The starting design was an antibody Fv set against the strands and a neighboring helix of a HicB-like antitoxin domain protein from candidate-phyla bacteria.

Target: MQLNLTSQIWKEGKMYVSYNPELDISTCGRTLNEAKKNLKEAIEAFLEEAEKMGTLKQILKESGFVLEKRKWQAPEFLGWERIPIAI

Starting design: VH: QVQLQQPGAELVKPGASVKLSCKASGYNFTFSFMNWVKQRPGQGLEWIGNIFPKRGIENYNERFKSKATLTVDTSSSTAYMQLSSLTSDDSAVYYCARQRAGRNHFDYWGQGTLVTVSA VL: EIVMTQAAPSVPVTPGESVSISCRSSKSLVFYNGRNRLYWFLQRPGQSPQLLIYRASRRYSGVPDRFSGSGSGTAFTLRISRVEAEDVGVYYCLQSSVLSSTFGAGTKLELK

Predicted complex (target, then binder):
Amino acid sequence: MQLNLTSQIWKEGKMYVSYNPELDISTCGRTLNEAKKNLKEAIEAFLEEAEKMGTLKQILKESGFVLEKRKWQAPEFLGWERIPIAI
Amino acid sequence: QVQLQQPGAELVKPGASVKLSCKASGYNFTFSFMNWVKQRPGQGLEWIGNIFPKRGIENYNERFKSKATLTVDTSSSTAYMQLSSLTSDDSAVYYCARQRAGRNHFDYWGQGTLVTVSA
Amino acid sequence: EIVMTQAAPSVPVTPGESVSISCRSSKSLVFYNGRNRLYWFLQRPGQSPQLLIYRASRRYSGVPDRFSGSGSGTAFTLRISRVEAEDVGVYYCLQSSVLSSTFGAGTKLELK
């Protein structure tokens, strides 16, 4: 099963924080690449455990995936942008 | 099935150090933060810090940086907190609590270890 | 640093009444994706804390529907409808970012 999931990354002080909004999973890393790798591995471990525990279907439904023709379909992700606003 | 096992009590002398353990089972320890929380008798909860076991990444409450040191042993799924230079202010119950996805954020706690610092 | 304030140290209640417990943060708890990183816990006497509400308003598995959370940004409320004797204890709010967490001082729910 192949899933395309979102990674959002930012800095808090010297630490990089990585976040997956679909599963609400956060990790961190001392570098950008470490934070990316930690998040991917954490997501894989989380989903693997959910499958073993029989909760994967519920978790995917709560994350907005829809089961069609025995395949999980992700929400259509169209992008993101940062909008500058002067106050 | 998720369990965080902590020893019940530790009696220690002022000026000494103690190393508290939290043995995890029933979930993937390596990729979940472990948090430590202090509660003095009759007082509220204070967050001490957390550790991400993969690569041992520690984050501390500034108030505890010189007091607590967090480590893990991923092969035994055990988190540790060492408290140094103990004083009577360190007498408290110390909890561990896991942190995963948002619905699993402090959803399981250990039973706590009562640390008593007495001369 | 984020300061969490529970202004009421205790709230007396009669079984069957409804009660609200307030929590305020010194900074907005809206996470970058619009979620509030605000949690509610109950600690009954002699027990570890237990999670009641995550993301400000979602009930944790097994929590009765008479518990509800509301609020956003800097002001949050836990409401308990039809209080039962087993609801007695101390209620804590928690802000929990990835790298840090802060508890409120707690609000004790006491039977009249």
């Amino acid at each position: 099963m192949q899933l395309n999931l979102t990674s959002q990354i930012w800095k808090e002080g010297k630490m990089y924080v990585s976040y997956n909004p679909e599963l609400d999973i956060s990790t961190c890393g001392r570098t950008l690449n470490e934070a990316k790798k930690n998040l991917k591995e954490a997501i894989e471990a989380f989903l693997e455990e959910a499958e073993k525990m029989g909760t994967l279907k519920q978790i995917l439904k709560e994350s907005g995936f829809v089961l069609e023709k025995r395949k999980w379909q992700a929400p259509e992700f169209l992008g993101w942008e940062r909008i500058p606003i002067a106050i | 099935q998720v369990q965080l096992q902590q020893p019940g009590a530790e009696l220690v002398k002022p000026g000494a150090s103690v190393k508290l353990s939290c043995k995890a089972s029933g979930y993937n320890f390596t990729f979940s933060f472990m948090n430590w929380v202090k509660q003095r008798p009759g007082q509220g909860l204070e967050w001490i810090g957390n550790i991400f076991p993969k690569r041992g990444i520690e984050n501390y409450n500034e108030r505890f940086k010189s007091k607590a040191t967090l480590t893990v042993d991923t092969s035994s799924s055990t988190a540790y907190m060492q408290l140094s230079s103990l004083t009577s202010d360190d007498s408290a119950v110390y909890y561990c609590a896991r942190q995963r996805a948002g619905r699993n954020h402090f959803d399981y706690w250990g039973q706590g270890t009562l640390v008593t610092v007495s001369a | 640093e984020i300061v969490m304030t529970q202004a009421a140290p205790s709230v007396p209640v009669t079984p069957g009444e409804s009660v609200s417990i307030s929590c305020r943060s010194s900074k907005s708890l809206v996470f970058y994706n619009g979620r509030n990183r605000l949690y509610w816990f109950l600690q009954r006497p002699g027990q570890s804390p237990q999670l009641l509400i995550y993301r400000a308003s979602r009930r944790y598995s097994g929590v009765p529907d008479r518990f509800s959370g509301s609020g956003s940004g800097t002001a949050f409320t836990l409401r308990i409808s039809r209080v039962e004797a087993e609801d007695v204890g101390v209620y804590y709010c928690l802000q929990s970012s990835v790298l840090s967490s802060t508890f409120g001082a707690g609000t004790k729910l006491e039977l009249k």

All structures and binding effects here are model predictions, and experiments might show otherwise. Numbering runs sequentially along each chain, and antibody residues are marked heavy or light.

Heavy Phe31 and Arg55 lay against the helix around target Glu41, while heavy CDR3 reached target Phe46. Light Phe31 and Tyr32 covered target Trp10, and light Arg35, Arg37 and Arg55 formed salt bridges with target Asp24. This was the first working design.

## Mutant 1

The mutant with leucine in place of heavy Phe52 and lysine in place of light Phe31 was predicted to keep about the same affinity. The leucine only grazed target Thr27 and Asn38. The lysine traded packing on target Trp10 and Tyr19 for a possibly compensating salt bridge to Glu12. Neither was kept.

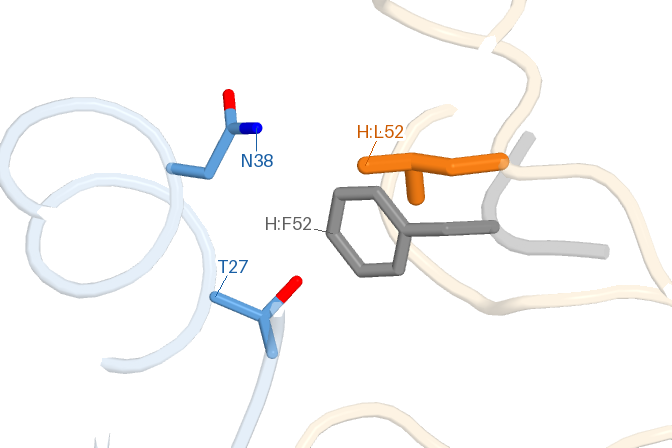
Leucine (orange) in place of heavy Phe52 (gray), with target Thr27 and Asn38 (blue). These views use one predicted model apiece and draw its polar contacts as dashes; some don't hold up in repeat predictions, and the text doesn't count them.

## Mutant 2

With isoleucine in place of heavy Ala101, and phenylalanine, threonine and proline in place of light Tyr32, Arg35 and Leu99, predicted recognition deteriorated sharply. No reliable pose emerged. Light Leu99 had rested on target Met15, Val17 and Cys28, a nonpolar patch that proline may cover poorly.

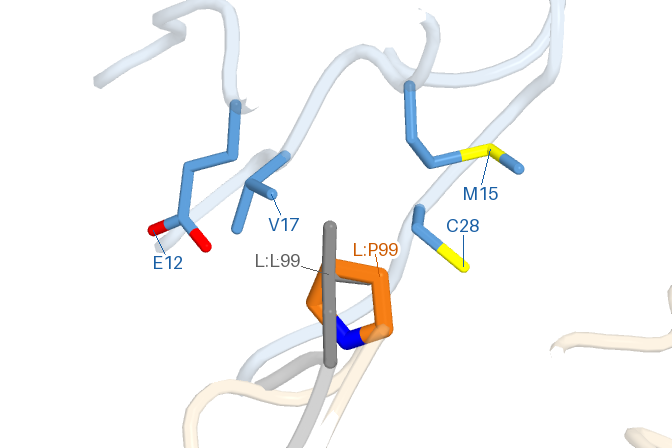
Proline in place of light Leu99, with target Glu12, Met15, Val17 and Cys28.

## Mutant 3

Tyrosine in place of heavy Ala101, with leucine, histidine and glutamine in place of light Phe31, Asn33 and Arg35, was expected to lower affinity greatly. All three light residues had bordered target Tyr19, but the new pose was too uncertain to explain the loss.

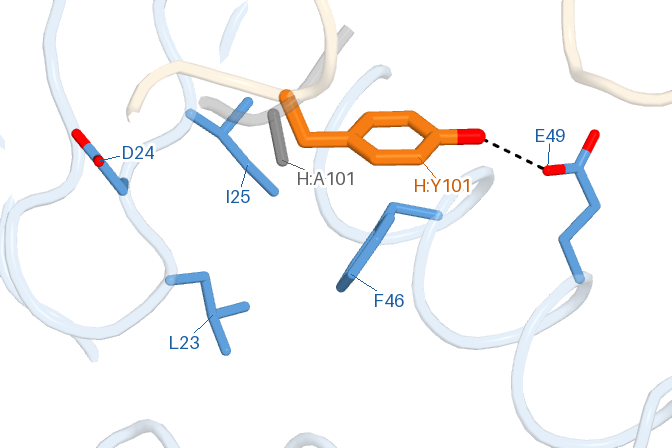
Tyrosine in place of heavy Ala101, with target Asp24, Ile25 and Phe46.

## Mutant 4

The computed outcome of tyrosine in place of heavy Asn59 and methionine in place of light Tyr32 was a loss of engagement. Removing a ring from beside target Trp10 may have contributed, though the mutant could not be placed reliably.

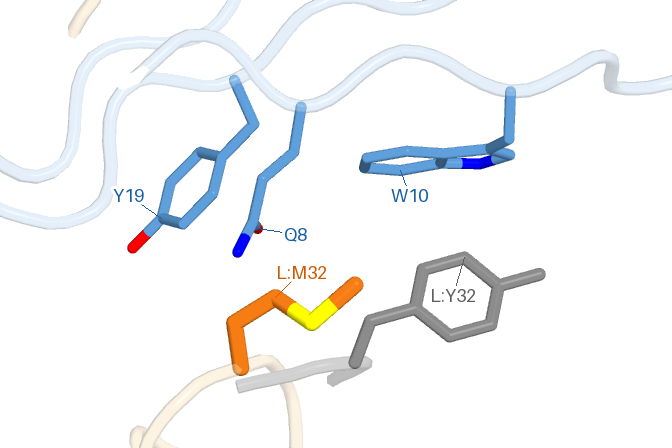
Methionine in place of light Tyr32, with target Gln8, Trp10 and Tyr19.

## Mutant 5

With leucine in place of heavy Gly56, and isoleucine, methionine and isoleucine in place of light Phe31, Val98 and Leu99, the modelled antibody held the target far less firmly. The glycine had made a backbone hydrogen bond to target Arg30, and the light residues had lined the strands. Their successors' contacts were unresolved.

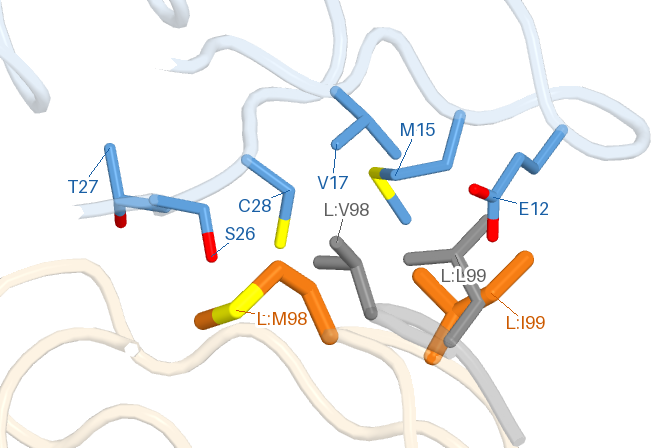
Methionine and isoleucine in place of light Val98 and Leu99, with target Met15, Val17 and Ser26.

## Mutant 6

The mutant carrying tyrosine and valine in place of heavy Asn59 and Asn104, and isoleucine and threonine in place of light Phe31 and Asn33, was predicted to lose much of its affinity. Of these, only light Phe31 had packed closely, against target Trp10 and Tyr19. Without a dependable pose, the cause stayed unclear.

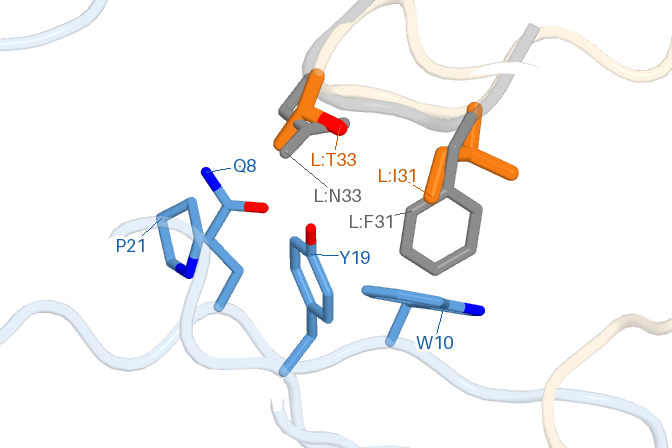
Isoleucine and threonine in place of light Phe31 and Asn33, with target Trp10, Tyr19 and Pro21.

## Mutant 7

With leucine in place of heavy Phe33 and lysine in place of light Phe31, predicted recognition deteriorated. Neither kept a steady contact, so their packing on target Thr27, Cys28, Trp10 and Tyr19 was gone. The same lysine had been tolerated in mutant 1, where it reached target Glu12.

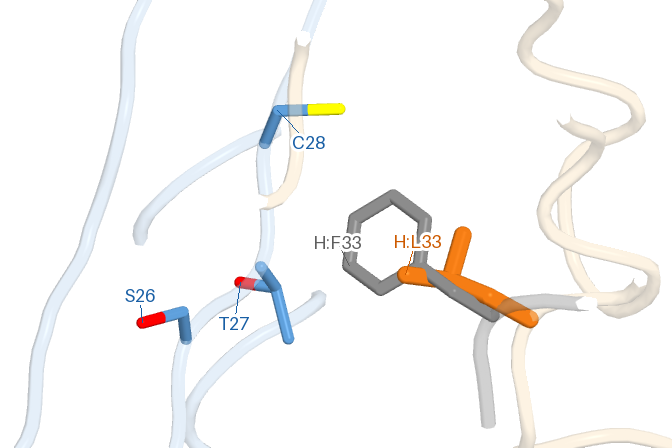
Leucine in place of heavy Phe33, with target Ser26, Thr27 and Cys28.

## Mutant 8

Tyrosines in place of heavy Arg103 and light Arg35 were expected to lower affinity. The heavy salt bridge to target Glu62 became a hydrogen bond. The light tyrosine merely brushed target Asp24, giving up that salt bridge and hydrogen bonds to target Tyr19 and Pro21.

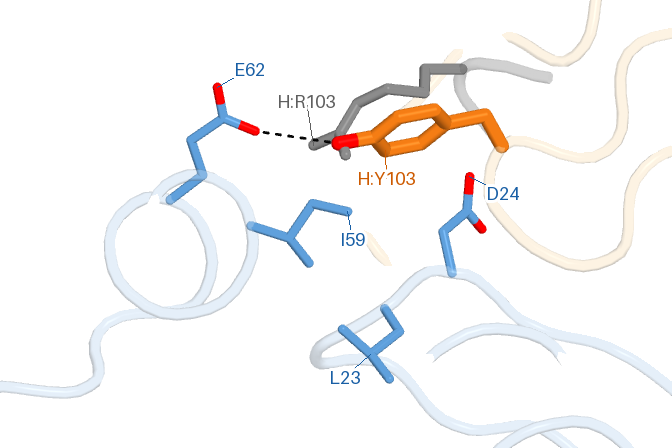
Tyrosine in place of heavy Arg103, with target Asp24, Ile59 and Glu62.

## Mutant 9

The computed outcome of glutamate, aspartate and serine in place of heavy Phe33, Lys54 and Arg55, with threonine in place of light Arg35, was little change. Salt bridges to target Asp24, Glu34 and Glu41 disappeared, and the new aspartate approached the like-charged Glu41. Fresh packing on target Cys28, Arg30 and Phe46 hardly explained such tolerance. The working design stayed.

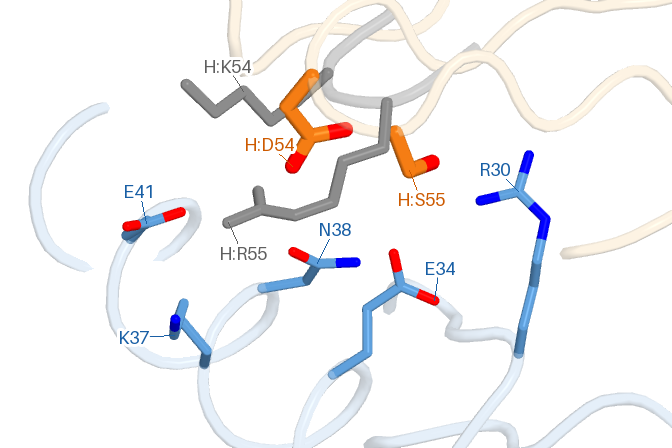
Aspartate and serine in place of heavy Lys54 and Arg55, with target Arg30, Glu34 and Glu41.

## Mutant 10

With lysine, tyrosine and leucine in place of heavy Asn28, Phe31 and Ala101, and histidine in place of light Val98, the modelled antibody held on about as firmly. The tyrosine hydrogen-bonded to target Glu41 and the histidine to target Ser26. The lysine paired with target Glu48 but neared Lys52, and heavy Arg100 left target Phe46, perhaps offsetting the gains. Nothing was carried forward.

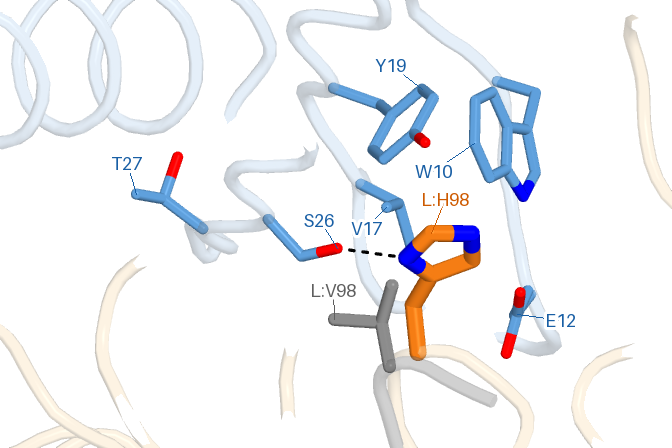
Histidine in place of light Val98, with target Trp10, Val17, Tyr19 and Ser26.

## Mutant 11

The mutant with tryptophan and serine in place of heavy Phe31 and Ala101, and valine and asparagine in place of light Tyr32 and Arg55, was predicted to lose affinity. The tryptophan and valine kept their predecessors' partners. A likelier cause lay at target Asp24, which lost its salt bridges from light positions 35 and 55.

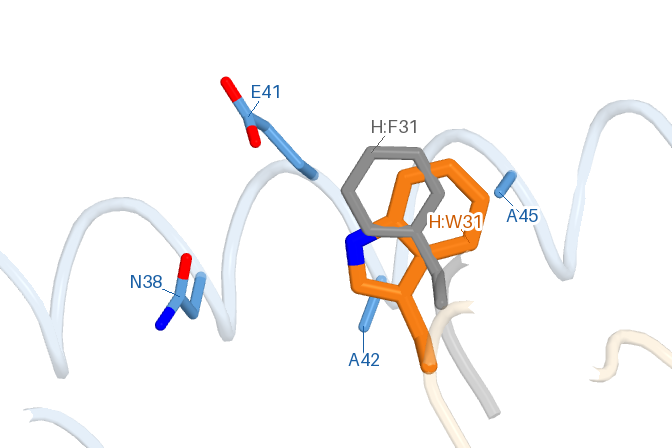
Tryptophan in place of heavy Phe31, with target Glu41, Ala42 and Ala45.

## Mutant 12

With tyrosine and glutamine in place of heavy Ile57 and Asn104, and tyrosine and proline in place of light Arg35 and Val98, predicted recognition worsened. Heavy Ile57 had sat against target Met15 and Cys28, where a ring might fit poorly, but the pose was too doubtful to tell.

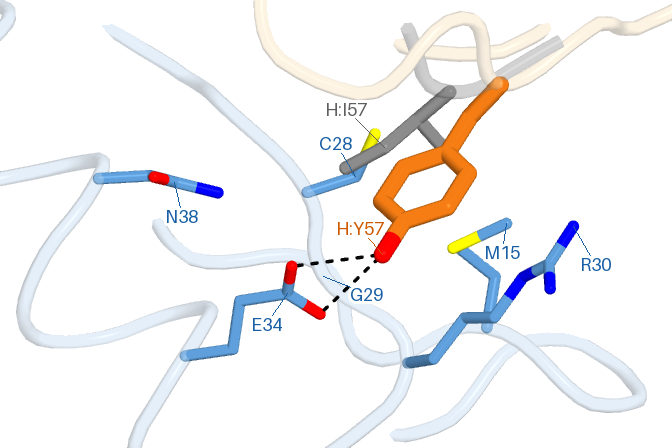
Tyrosine in place of heavy Ile57, with target Met15, Cys28 and Arg30.

## Mutant 13

Glutamate, lysine and glutamate in place of heavy Tyr27, Arg55 and Ile57, with tyrosine in place of light Arg37, were expected to lower affinity greatly. No trustworthy pose resulted. Charge beside nonpolar target Met15, or the loss of a positive partner for target Asp24, could have contributed.

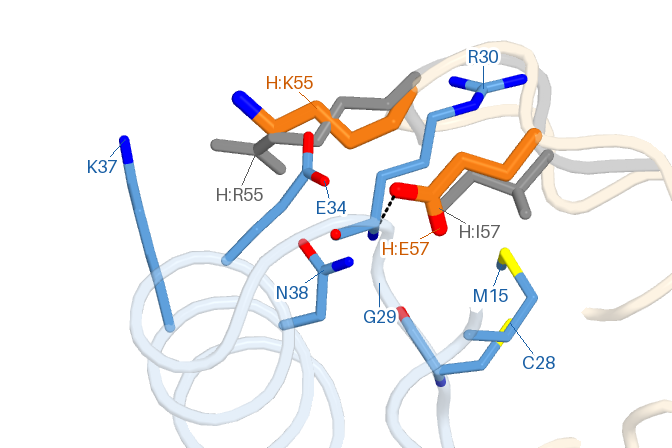
Lysine and glutamate in place of heavy Arg55 and Ile57, with target Met15, Cys28 and Glu34.

## Mutant 14

The computed outcome of valine, aspartate and leucine in place of heavy Phe33, Lys54 and Gly102, with tyrosine in place of light Arg35, was weaker engagement. The valine lost touch with target Thr27 and Cys28, and the aspartate neared target Glu41. At target Asp24, simple packing replaced the glycine's backbone hydrogen bond and the arginine's salt bridge. The starting design remained the working design.

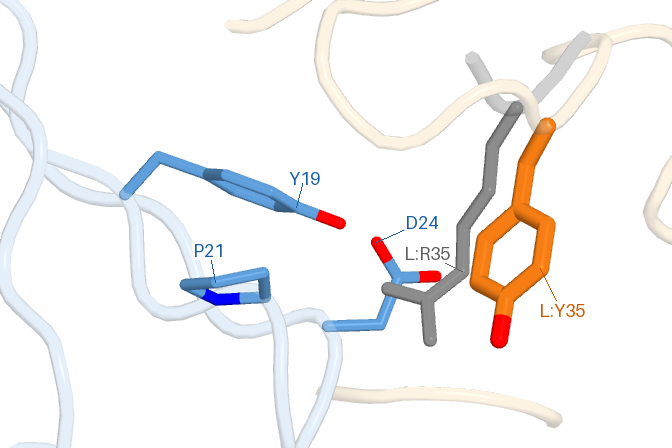
Tyrosine in place of light Arg35, with target Tyr19, Pro21 and Asp24.

## Mutant 15

With phenylalanine and arginine in place of heavy Ala101 and Gly102, the modelled antibody held the target more firmly. Where alanine had met target Phe46, phenylalanine lay against Thr27 and Ala42 and bonded backbone to backbone with Ser26. The arginine covered target Ile25 and Phe46 and hydrogen-bonded to the Leu23 backbone. The glycine's backbone bond to target Asp24 passed to heavy Arg103.

Together, the replacements seemed to extend the loop's pairing with the target strand while filling space beside it. This became the working design.

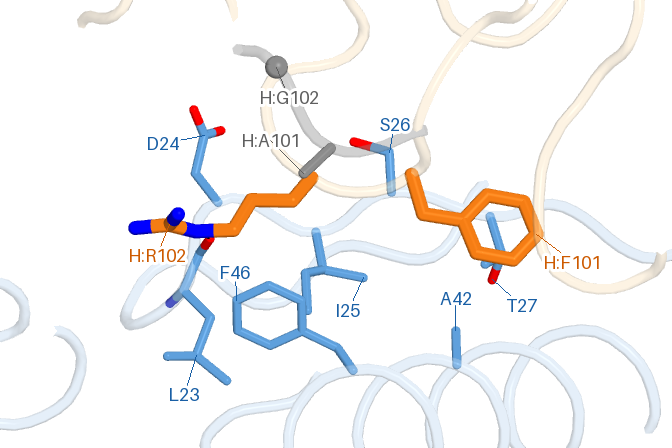
Phenylalanine and arginine in place of heavy Ala101 and Gly102, the old antibody overlaid on the new pose, with target Leu23 through Thr27, Ala42 and Phe46.

## Mutant 16

The mutant adding leucine, methionine and histidine in place of heavy Phe52, Lys54 and Arg103, and arginine in place of light Tyr32, was predicted to gain affinity. The leucine eased off target Asn38, while the methionine packed there and gave up lysine's salt bridge to Glu41. The histidine kept the backbone bond to target Asp24, adding packing and further hydrogen bonding. Light Arg32 stayed on target Trp10, reached Tyr19 and hydrogen-bonded to Gln8. No single replacement could be credited, and all were kept.

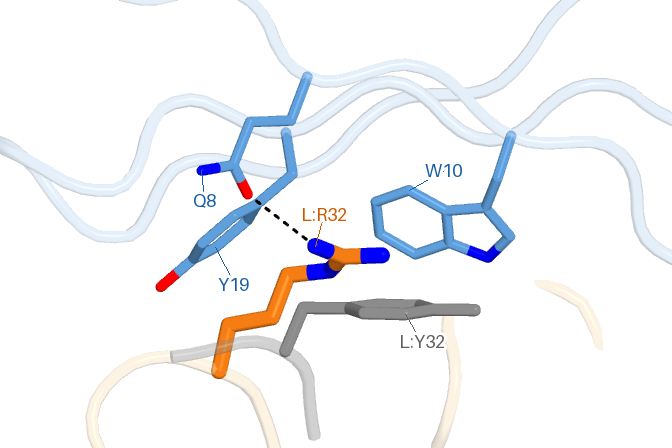
Arginine in place of light Tyr32, with target Gln8, Trp10 and Tyr19.

## What the predictions favored

The best design combined the replacements of mutants 15 and 16. It was predicted to bind far better than the start, with a confidently modelled interface.

Final design: VH: QVQLQQPGAELVKPGASVKLSCKASGYNFTFSFMNWVKQRPGQGLEWIGNILPMRGIENYNERFKSKATLTVDTSSSTAYMQLSSLTSDDSAVYYCARQRFRHNHFDYWGQGTLVTVSA VL: EIVMTQAAPSVPVTPGESVSISCRSSKSLVFRNGRNRLYWFLQRPGQSPQLLIYRASRRYSGVPDRFSGSGSGTAFTLRISRVEAEDVGVYYCLQSSVLSSTFGAGTKLELK

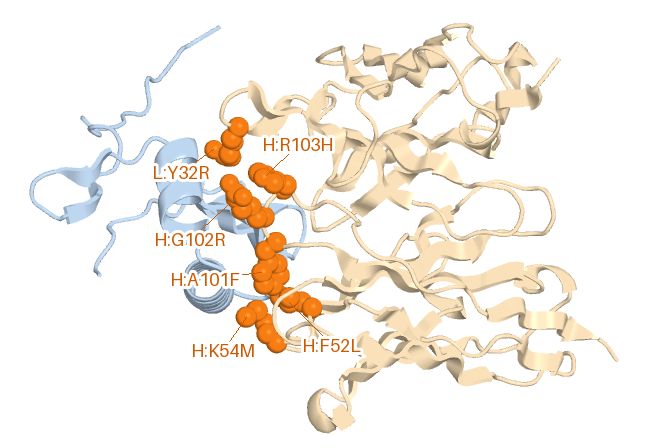
The final complex, with the target pale blue, the antibody pale orange and the changed side chains as orange spheres.

The predictions favored a heavy CDR3 whose backbone paired with target Asp24 and Ser26, with large side chains at heavy 101 and 102 covering target Ala42, Ile25 and Phe46. Bulk was no guarantee, since mutants containing isoleucine, leucine or tyrosine at heavy 101 brought no gain. Histidine at heavy 103 and arginine at light 32, which both packed and hydrogen-bonded, also appeared to suit the site.

Around that core, the favored design kept rings at heavy 31, heavy 33 and light 31, and aliphatic side chains at heavy 57 and light 98 and 99 against the strands. It also kept arginine at heavy 55 beside target Glu41, and at light 35, 37 and 55 around target Asp24 and Ser26. The predictions generally argued against stripping positive charge from around target Asp24 or disturbing the packing on target Met15 and Cys28. These were tendencies, since replacements always came in groups and mutant 9 tolerated some of both.